The target is the sigma 54 modulation protein, or S30EA ribosomal protein, from Alphaproteobacteria. A nanobody is modelled against the face of its β-sheet, at a site that also takes in neighbouring loops and part of a helix.

Target sequence, which may be one domain of the protein: MLVQINTDNRVEGNEVANAAIEERLRERLSRFADRLTRVEVHVRDVDGDRNGGQGIAVSLEARPAGGQPIAVNDQAATVDSAVAGALRKAVDILDRSFAKQDAVR

Starting nanobody: EVQLVESGGGLVQPGGSLRLSCAASGFTFSASFLSWVRQAPGKGLEWVAVILSIGNRTDYVDSVKGRFTISRDNAKKSLYLQMNSLRAEDTAVYYCARVEFFIFGGLYPDILVRGQGTLVTVSS

A model of the two together, with the target as the first chain:
Amino acid sequence: MLVQINTDNRVEGNEVANAAIEERLRERLSRFADRLTRVEVHVRDVDGDRNGGQGIAVSLEARPAGGQPIAVNDQAATVDSAVAGALRKAVDILDRSFAKQDAVR
Amino acid sequence: EVQLVESGGGLVQPGGSLRLSCAASGFTFSASFLSWVRQAPGKGLEWVAVILSIGNRTDYVDSVKGRFTISRDNAKKSLYLQMNSLRAEDTAVYYCARVEFFIFGGLYPDILVRGQGTLVTVSS
């Protein structure tokens, strides 16, 4: 499973912070690892929008080896909370998507 | 308050074109997944197109691929649908929608918010 972490220029993006996000991704998605080829995460500071300049937006795309990609987003006050929310949604969608795929074979 | 206002519908002959617009307010537009959905007379909602918050990630229902183009302008908080080569089967009320997630080539996402709709009629 290939993991890519992208941060915009307003979010502190360094090797240690991105490595921590990647470790959390790999842990939360570990039971899907044999069925995913790629996970891509984008982290943005959406200051100046209607969230009062404190919002972090996360977009996550997961690409199954034998299925269609899924995309989720979440928005929270911190990077950790936004990543956690996006991962929770991704786990739920992947569970439902793979359960339906497995039932049809 | 969250608002989505569609415009640009009308009567058009088969083979014609229309451009739909959606003005959005009350939410973080640039962080949102956006979609066009439609409802033909006497039918349920049909997903038409989606555009993600990041990159040029779009998808379409098979029946409109190559004819319809979804786009967004984050600075203007506006969503668009360019509809070309219109057919009678495209007759519907078109809604701008904010969605929570998306499965490419797959199931309809849950719609968080939609507007009042704009009517497109394709008739000779």

Computation alone decides whether an edit helps, harms or preserves binding, and the structures too are computed rather than measured. Residues are numbered sequentially along each chain, not by an antibody scheme. Each step edits the current lead, the best nanobody so far.

The first step combines Ile54Phe in CDR2 with Glu100Leu in CDR3. Ile54 rests against target His42 and Arg44, while Glu100 grazes target Asn73 and Lys89. The pair is predicted to leave binding about unchanged and is not kept. Phe54 retains target His42 but trades Arg44 for Ser59, perhaps an even exchange, and Leu100 remains peripheral.

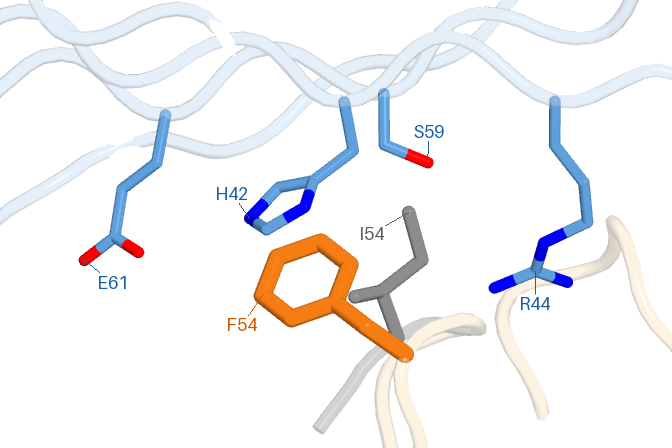
Ile54Phe, with the old side chain in gray, the new one in orange, and target His42, Arg44, Ser59 and Glu61 in blue. Each close-up shows one of several predicted models, with close polar atoms joined by dashes; a bond that most other predictions lack is treated as absent in the text.

The next step makes Ala31Pro in CDR1 and Leu107Trp in CDR3. Ala31 forms a backbone hydrogen bond to target Asn73, and Leu107 brushes target Lys100. The model suggests that these edits lower affinity, so they are dropped. The variant cannot be placed reliably. Proline may distort the bonding backbone, although the bulky tryptophan could also be responsible.

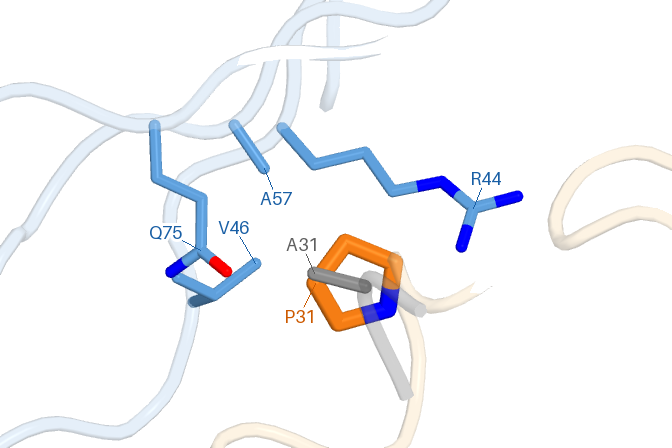
Ala31Pro, with target Arg44, Val46, Ala57 and Gln75.

Arg57Glu reverses a charge in CDR2, where the arginine forms a salt bridge with target Glu61 but lies near the positive Arg63. The computed verdict is essentially unchanged binding, and the current lead stays. Glu57 pairs with target Arg63 and sits near the negative Glu61, so attraction and repulsion probably just swap partners.

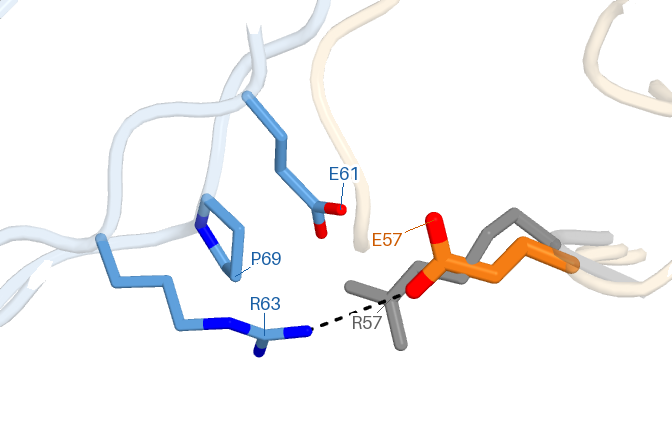
Arg57Glu, with target Glu61, Arg63 and Pro69.

Arg57Leu is then paired with Phe101Tyr in CDR3. Arg57 bridges to target Glu61, and Phe101 lies against target Val72 and Ile93. Together the edits are expected to weaken binding and are set aside. No dependable pose emerges. Removing a charge beside charged target residues may be costly, but this step cannot separate the two edits.

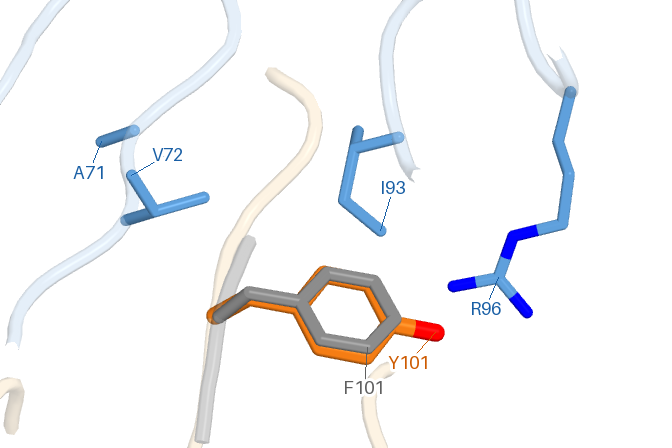
Phe101Tyr, with target Ala71, Val72, Ile93 and Arg96.

Gly55Ser adds a side chain at a CDR2 position with no lasting target contact. The model suggests that affinity is higher than before, and this variant becomes the current lead. Ser55 touches target His42 and hydrogen-bonds to Glu61, whose carboxylate is a natural partner for a hydroxyl. Binder Leu52 now reaches target Glu61, and binder Ile54 reaches target Ala57 and Val58. These gains apparently outweigh the loss of a backbone hydrogen bond between binder Ser30 and target Arg44.

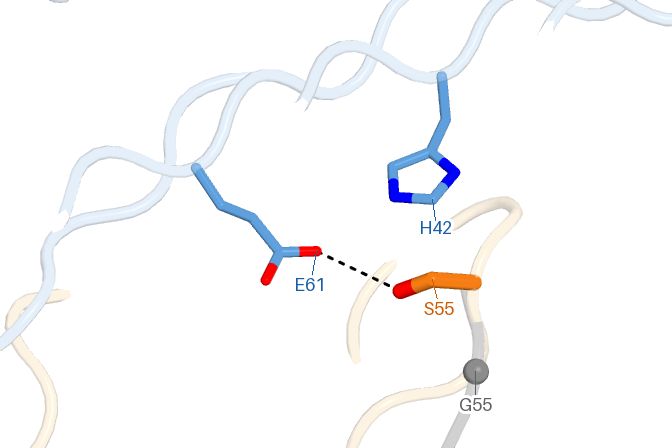
Gly55Ser, with target His42 and Glu61.

Asp110Phe replaces a CDR3 residue that has no steady partner on the target. The verdict is little change in predicted binding, so aspartate stays. The phenylalanine finds no partner either, which probably explains why its added hydrophobic surface earns nothing.

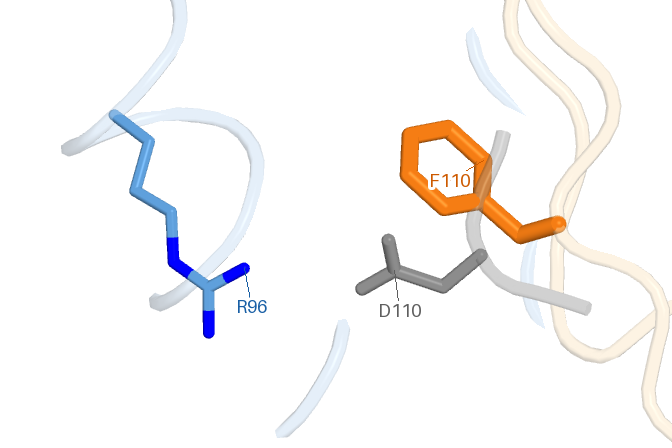
Asp110Phe, with target Arg96.

Ser53Gln lengthens a CDR2 residue that lightly touches target Ser59 and Asn73. The edit weakens modelled binding and is discarded. Gln53 settles against target Ser59, and some contacts appear elsewhere, but binder Leu52 and Ile54 lose the packing they recently gained. The longer side chain may nudge the loop out of its closer fit.

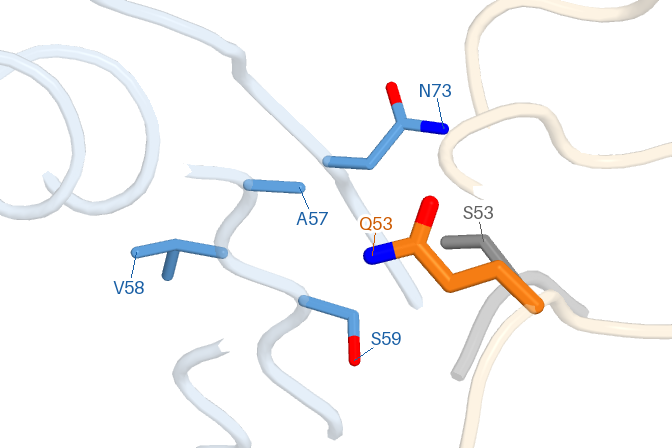
Ser53Gln, with target Ala57, Val58, Ser59 and Asn73.

Ile54Phe and Phe101Tyr now come together. Ile54 contacts target His42, Arg44, Ala57 and Val58, with a backbone hydrogen bond to Arg44, while Phe101 contacts target Val72 and Ile93. The model suggests higher affinity, and both edits join the current lead. Phe54 lacks that hydrogen bond but spans target His42, Arg44, Val46 and Ala57, and Tyr101 keeps target Ile93. An aromatic ring may suit the flat faces of histidine and arginine. Neither edit can take the credit alone, however, since each appeared earlier in a pair that brought no gain, before binder Ser55 was present.

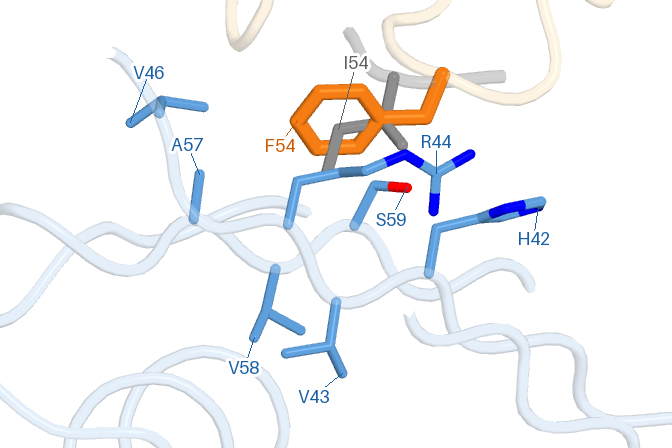
Ile54Phe, with target residues including His42, Arg44, Val46 and Ala57.

Asn56Gly removes a CDR2 side chain that makes no persistent target contact. The computed verdict is roughly unchanged binding, and the edit is not adopted. Glycine makes no contact either, suggesting that the interface does not rely on this side chain.

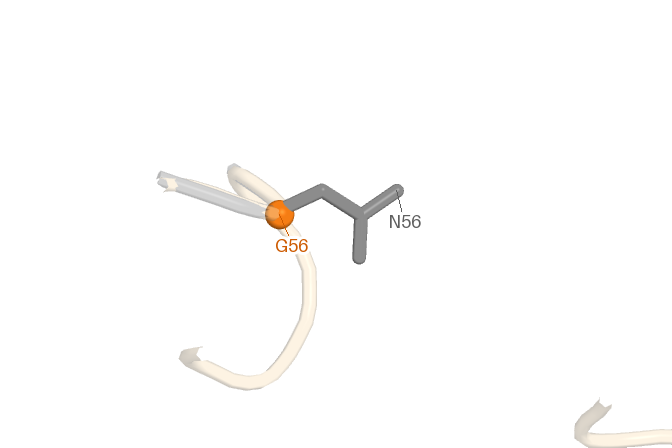
Asn56Gly, with no target residue near enough to show.

The following step makes Ala31Leu, Phe33Leu and Ser55Leu. Ala31 hydrogen-bonds to target Asn73, Phe33 in CDR1 covers target Ser59, Ala71, Val72 and Asn73, and Ser55 engages target His42 and Glu61. The edits are predicted to weaken binding greatly and are rejected. The binder has no convincing placement. Losing the ring, losing the hydroxyl and crowding two small positions are all plausible causes.

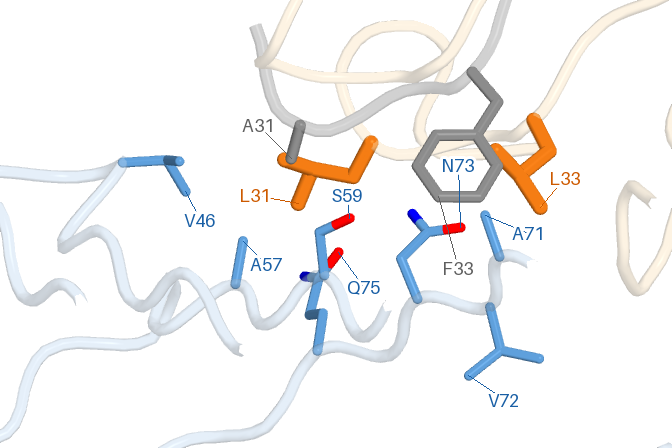
Phe33Leu and Ala31Leu, with target residues including Ser59, Ala71, Val72 and Asn73.

Asn56Gly returns with Tyr108Ser and Ile111Met in CDR3. None of the original residues is in steady contact with the target. The model suggests that affinity stays about where it was, so the current lead is retained. The replacements also stay clear of the target, which likely accounts for the result.

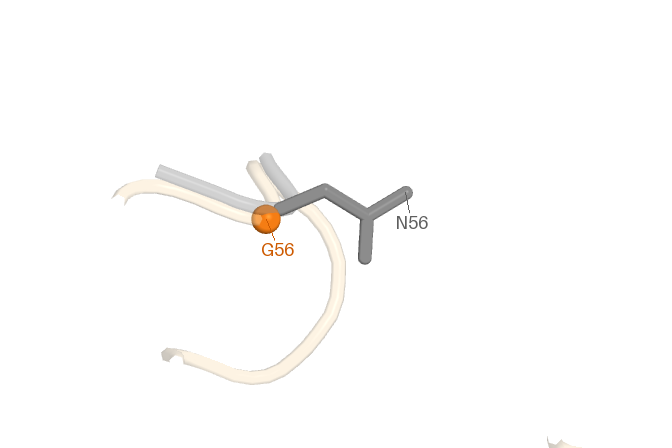
Asn56Gly, with no target residue within drawing range.

Ser55Gly removes the side chain that meets target His42 and Glu61. The verdict is reduced predicted binding, and serine stays. Both contacts vanish, as does the packing of binder Leu52 against target Glu61, and contacts gained elsewhere apparently fail to compensate. Single edits in both directions now support serine over glycine here.

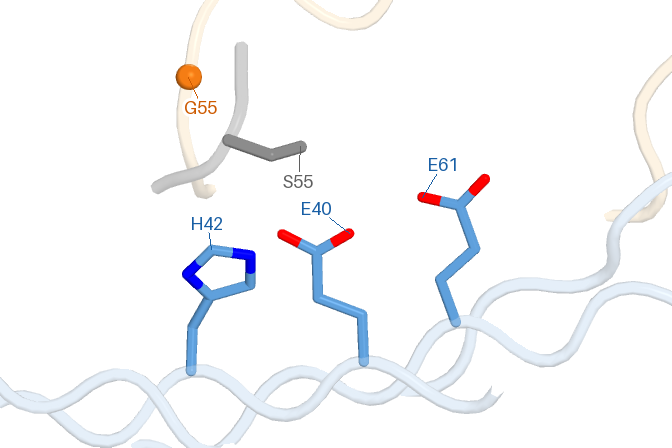
Ser55Gly, with target Glu40, His42 and Glu61.

Next, Asn56Gly accompanies Glu100Leu and Leu112Asp in CDR3. Glu100 skims target Asn73, and the other two positions have no regular contact. The combination is predicted to strengthen binding and becomes the current lead. The edited positions gain no contacts, although binder Tyr101 now also rests on target Val72. An indirect effect on the shape of CDR3 is possible, but the contacts neither explain the gain clearly nor single out an edit.

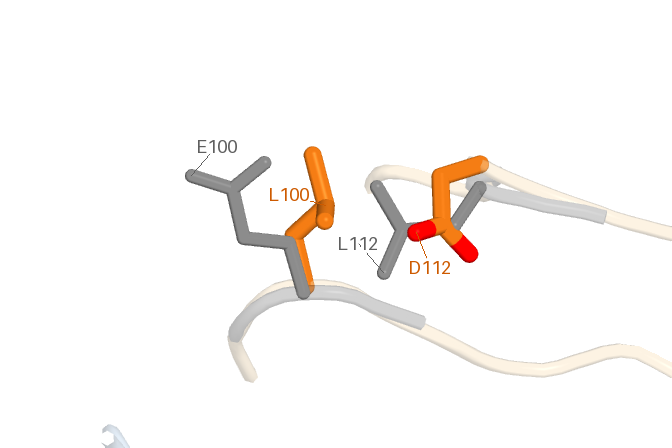
Glu100Leu and Leu112Asp, with no target residue close enough to draw.

Leu34Met in CDR1 is combined with Ser55Thr. Leu34 has no stable target contact, whereas Ser55 touches target His42 and bonds to Glu61. The model suggests lower affinity than before, and neither edit is kept. Thr55 preserves both interactions and Met34 adds none, so the contacts leave the loss unexplained. Threonine's extra methyl might fit poorly, or methionine might disturb the nanobody's own packing.

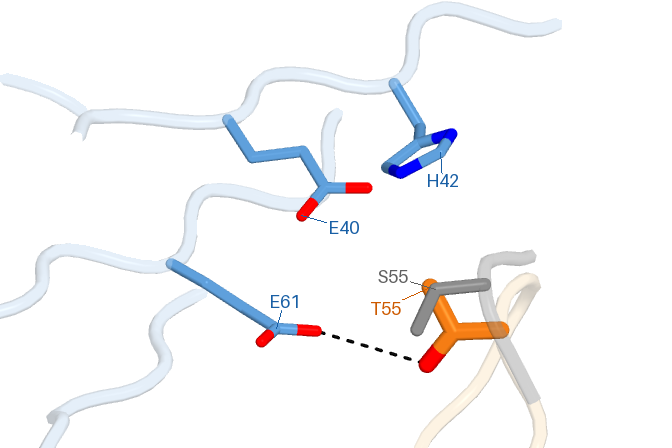
Ser55Thr, with target Glu40, His42 and Glu61.

Another step joins Thr28Phe, Phe33Ser and Arg57Tyr. Thr28 in CDR1 lies against target Val46 and Asp49 and hydrogen-bonds to Gln75. Phe33 covers the sheet around target Ala71, and Arg57 now bridges to target Glu40 and Glu61. The edits are expected to weaken binding sharply and are dropped. No trustworthy pose results, perhaps because a hydrogen bond, aromatic packing and salt bridges are all given up at once.

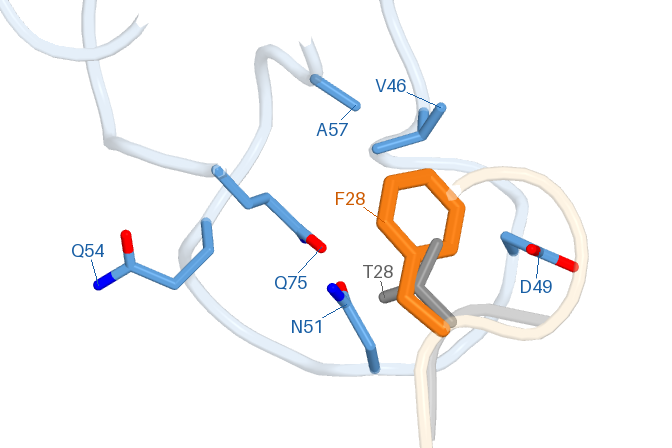
Thr28Phe laid onto the earlier design's pose, with target residues including Val46, Asp49 and Gln75.

Phe33Gln, Leu52Arg and Phe104Met alter all three CDRs. Phe33 lies across the target sheet, Leu52 meets target Glu61 and Ala71, and Phe104 rests on target Pro69, their backbones hydrogen-bonded. The computed verdict is greatly reduced binding, and the current lead stands. The complex is too uncertain to reveal new contacts. Polar side chains at binder positions 33 and 52 plausibly suit the nonpolar patch at target Ala71 poorly, though no edit is isolated.

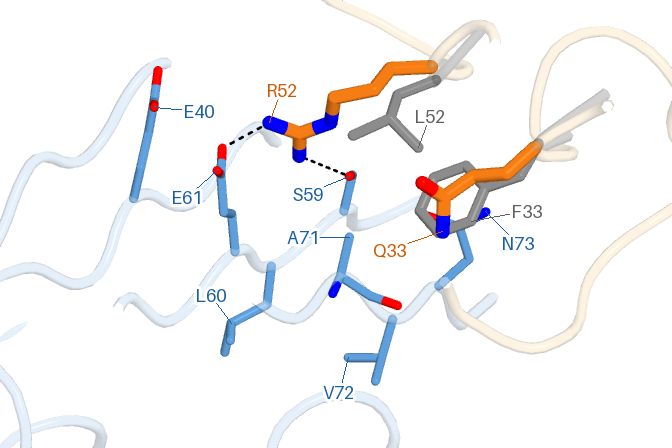
Phe33Gln and Leu52Arg, with target residues including Ser59, Glu61, Ala71 and Asn73.

The best design overall carries Ile54Phe, Gly55Ser, Asn56Gly, Glu100Leu, Phe101Tyr and Leu112Asp. Its predicted binding is far better than that of the starting nanobody, and its interface is modelled with moderate confidence.

Final nanobody: EVQLVESGGGLVQPGGSLRLSCAASGFTFSASFLSWVRQAPGKGLEWVAVILSFSGRTDYVDSVKGRFTISRDNAKKSLYLQMNSLRAEDTAVYYCARVLYFIFGGLYPDIDVRGQGTLVTVSS

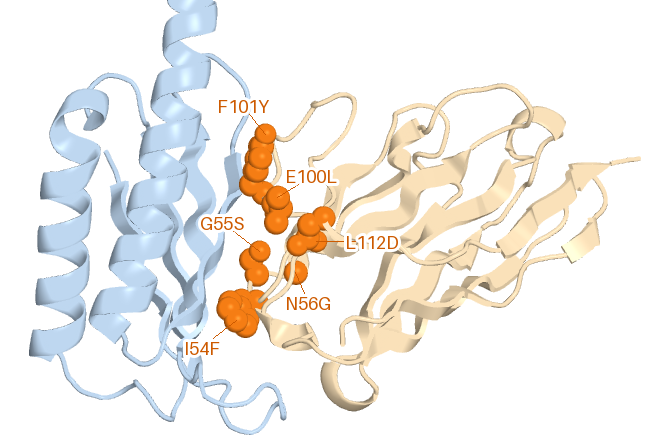
The final complex, with the target in pale blue, the binder in pale orange and the side chains that differ from the start as orange spheres.

Against this target, the predictions favor a binder that covers the sheet with aromatic and nonpolar side chains: Phe33 and Leu52 around target Ala71, Phe54 over target His42 and Arg44, Tyr101 on target Val72 and Ile93, and Ile103 on target Ile70. The backbones of binder Phe102 and Phe104 pair with those of target Ala71 and Pro69. Polar contacts complete the interface, with binder Thr28 and Ser30 bonding to target Gln75 and Asp49, and binder Arg57 bridging to target Glu40 and Glu61. The best-supported single choice is serine at binder position 55, a small hydroxyl donor for target Glu61.

The predictions disfavor glycine at binder position 55 and glutamine at 53. With less certainty, because the edits came in groups, they also argue against removing the ring at 33, placing proline or leucine at 31, enlarging 55, or leaving 57 uncharged. Edits away from the interface mostly make little predicted difference, although one such combination helps.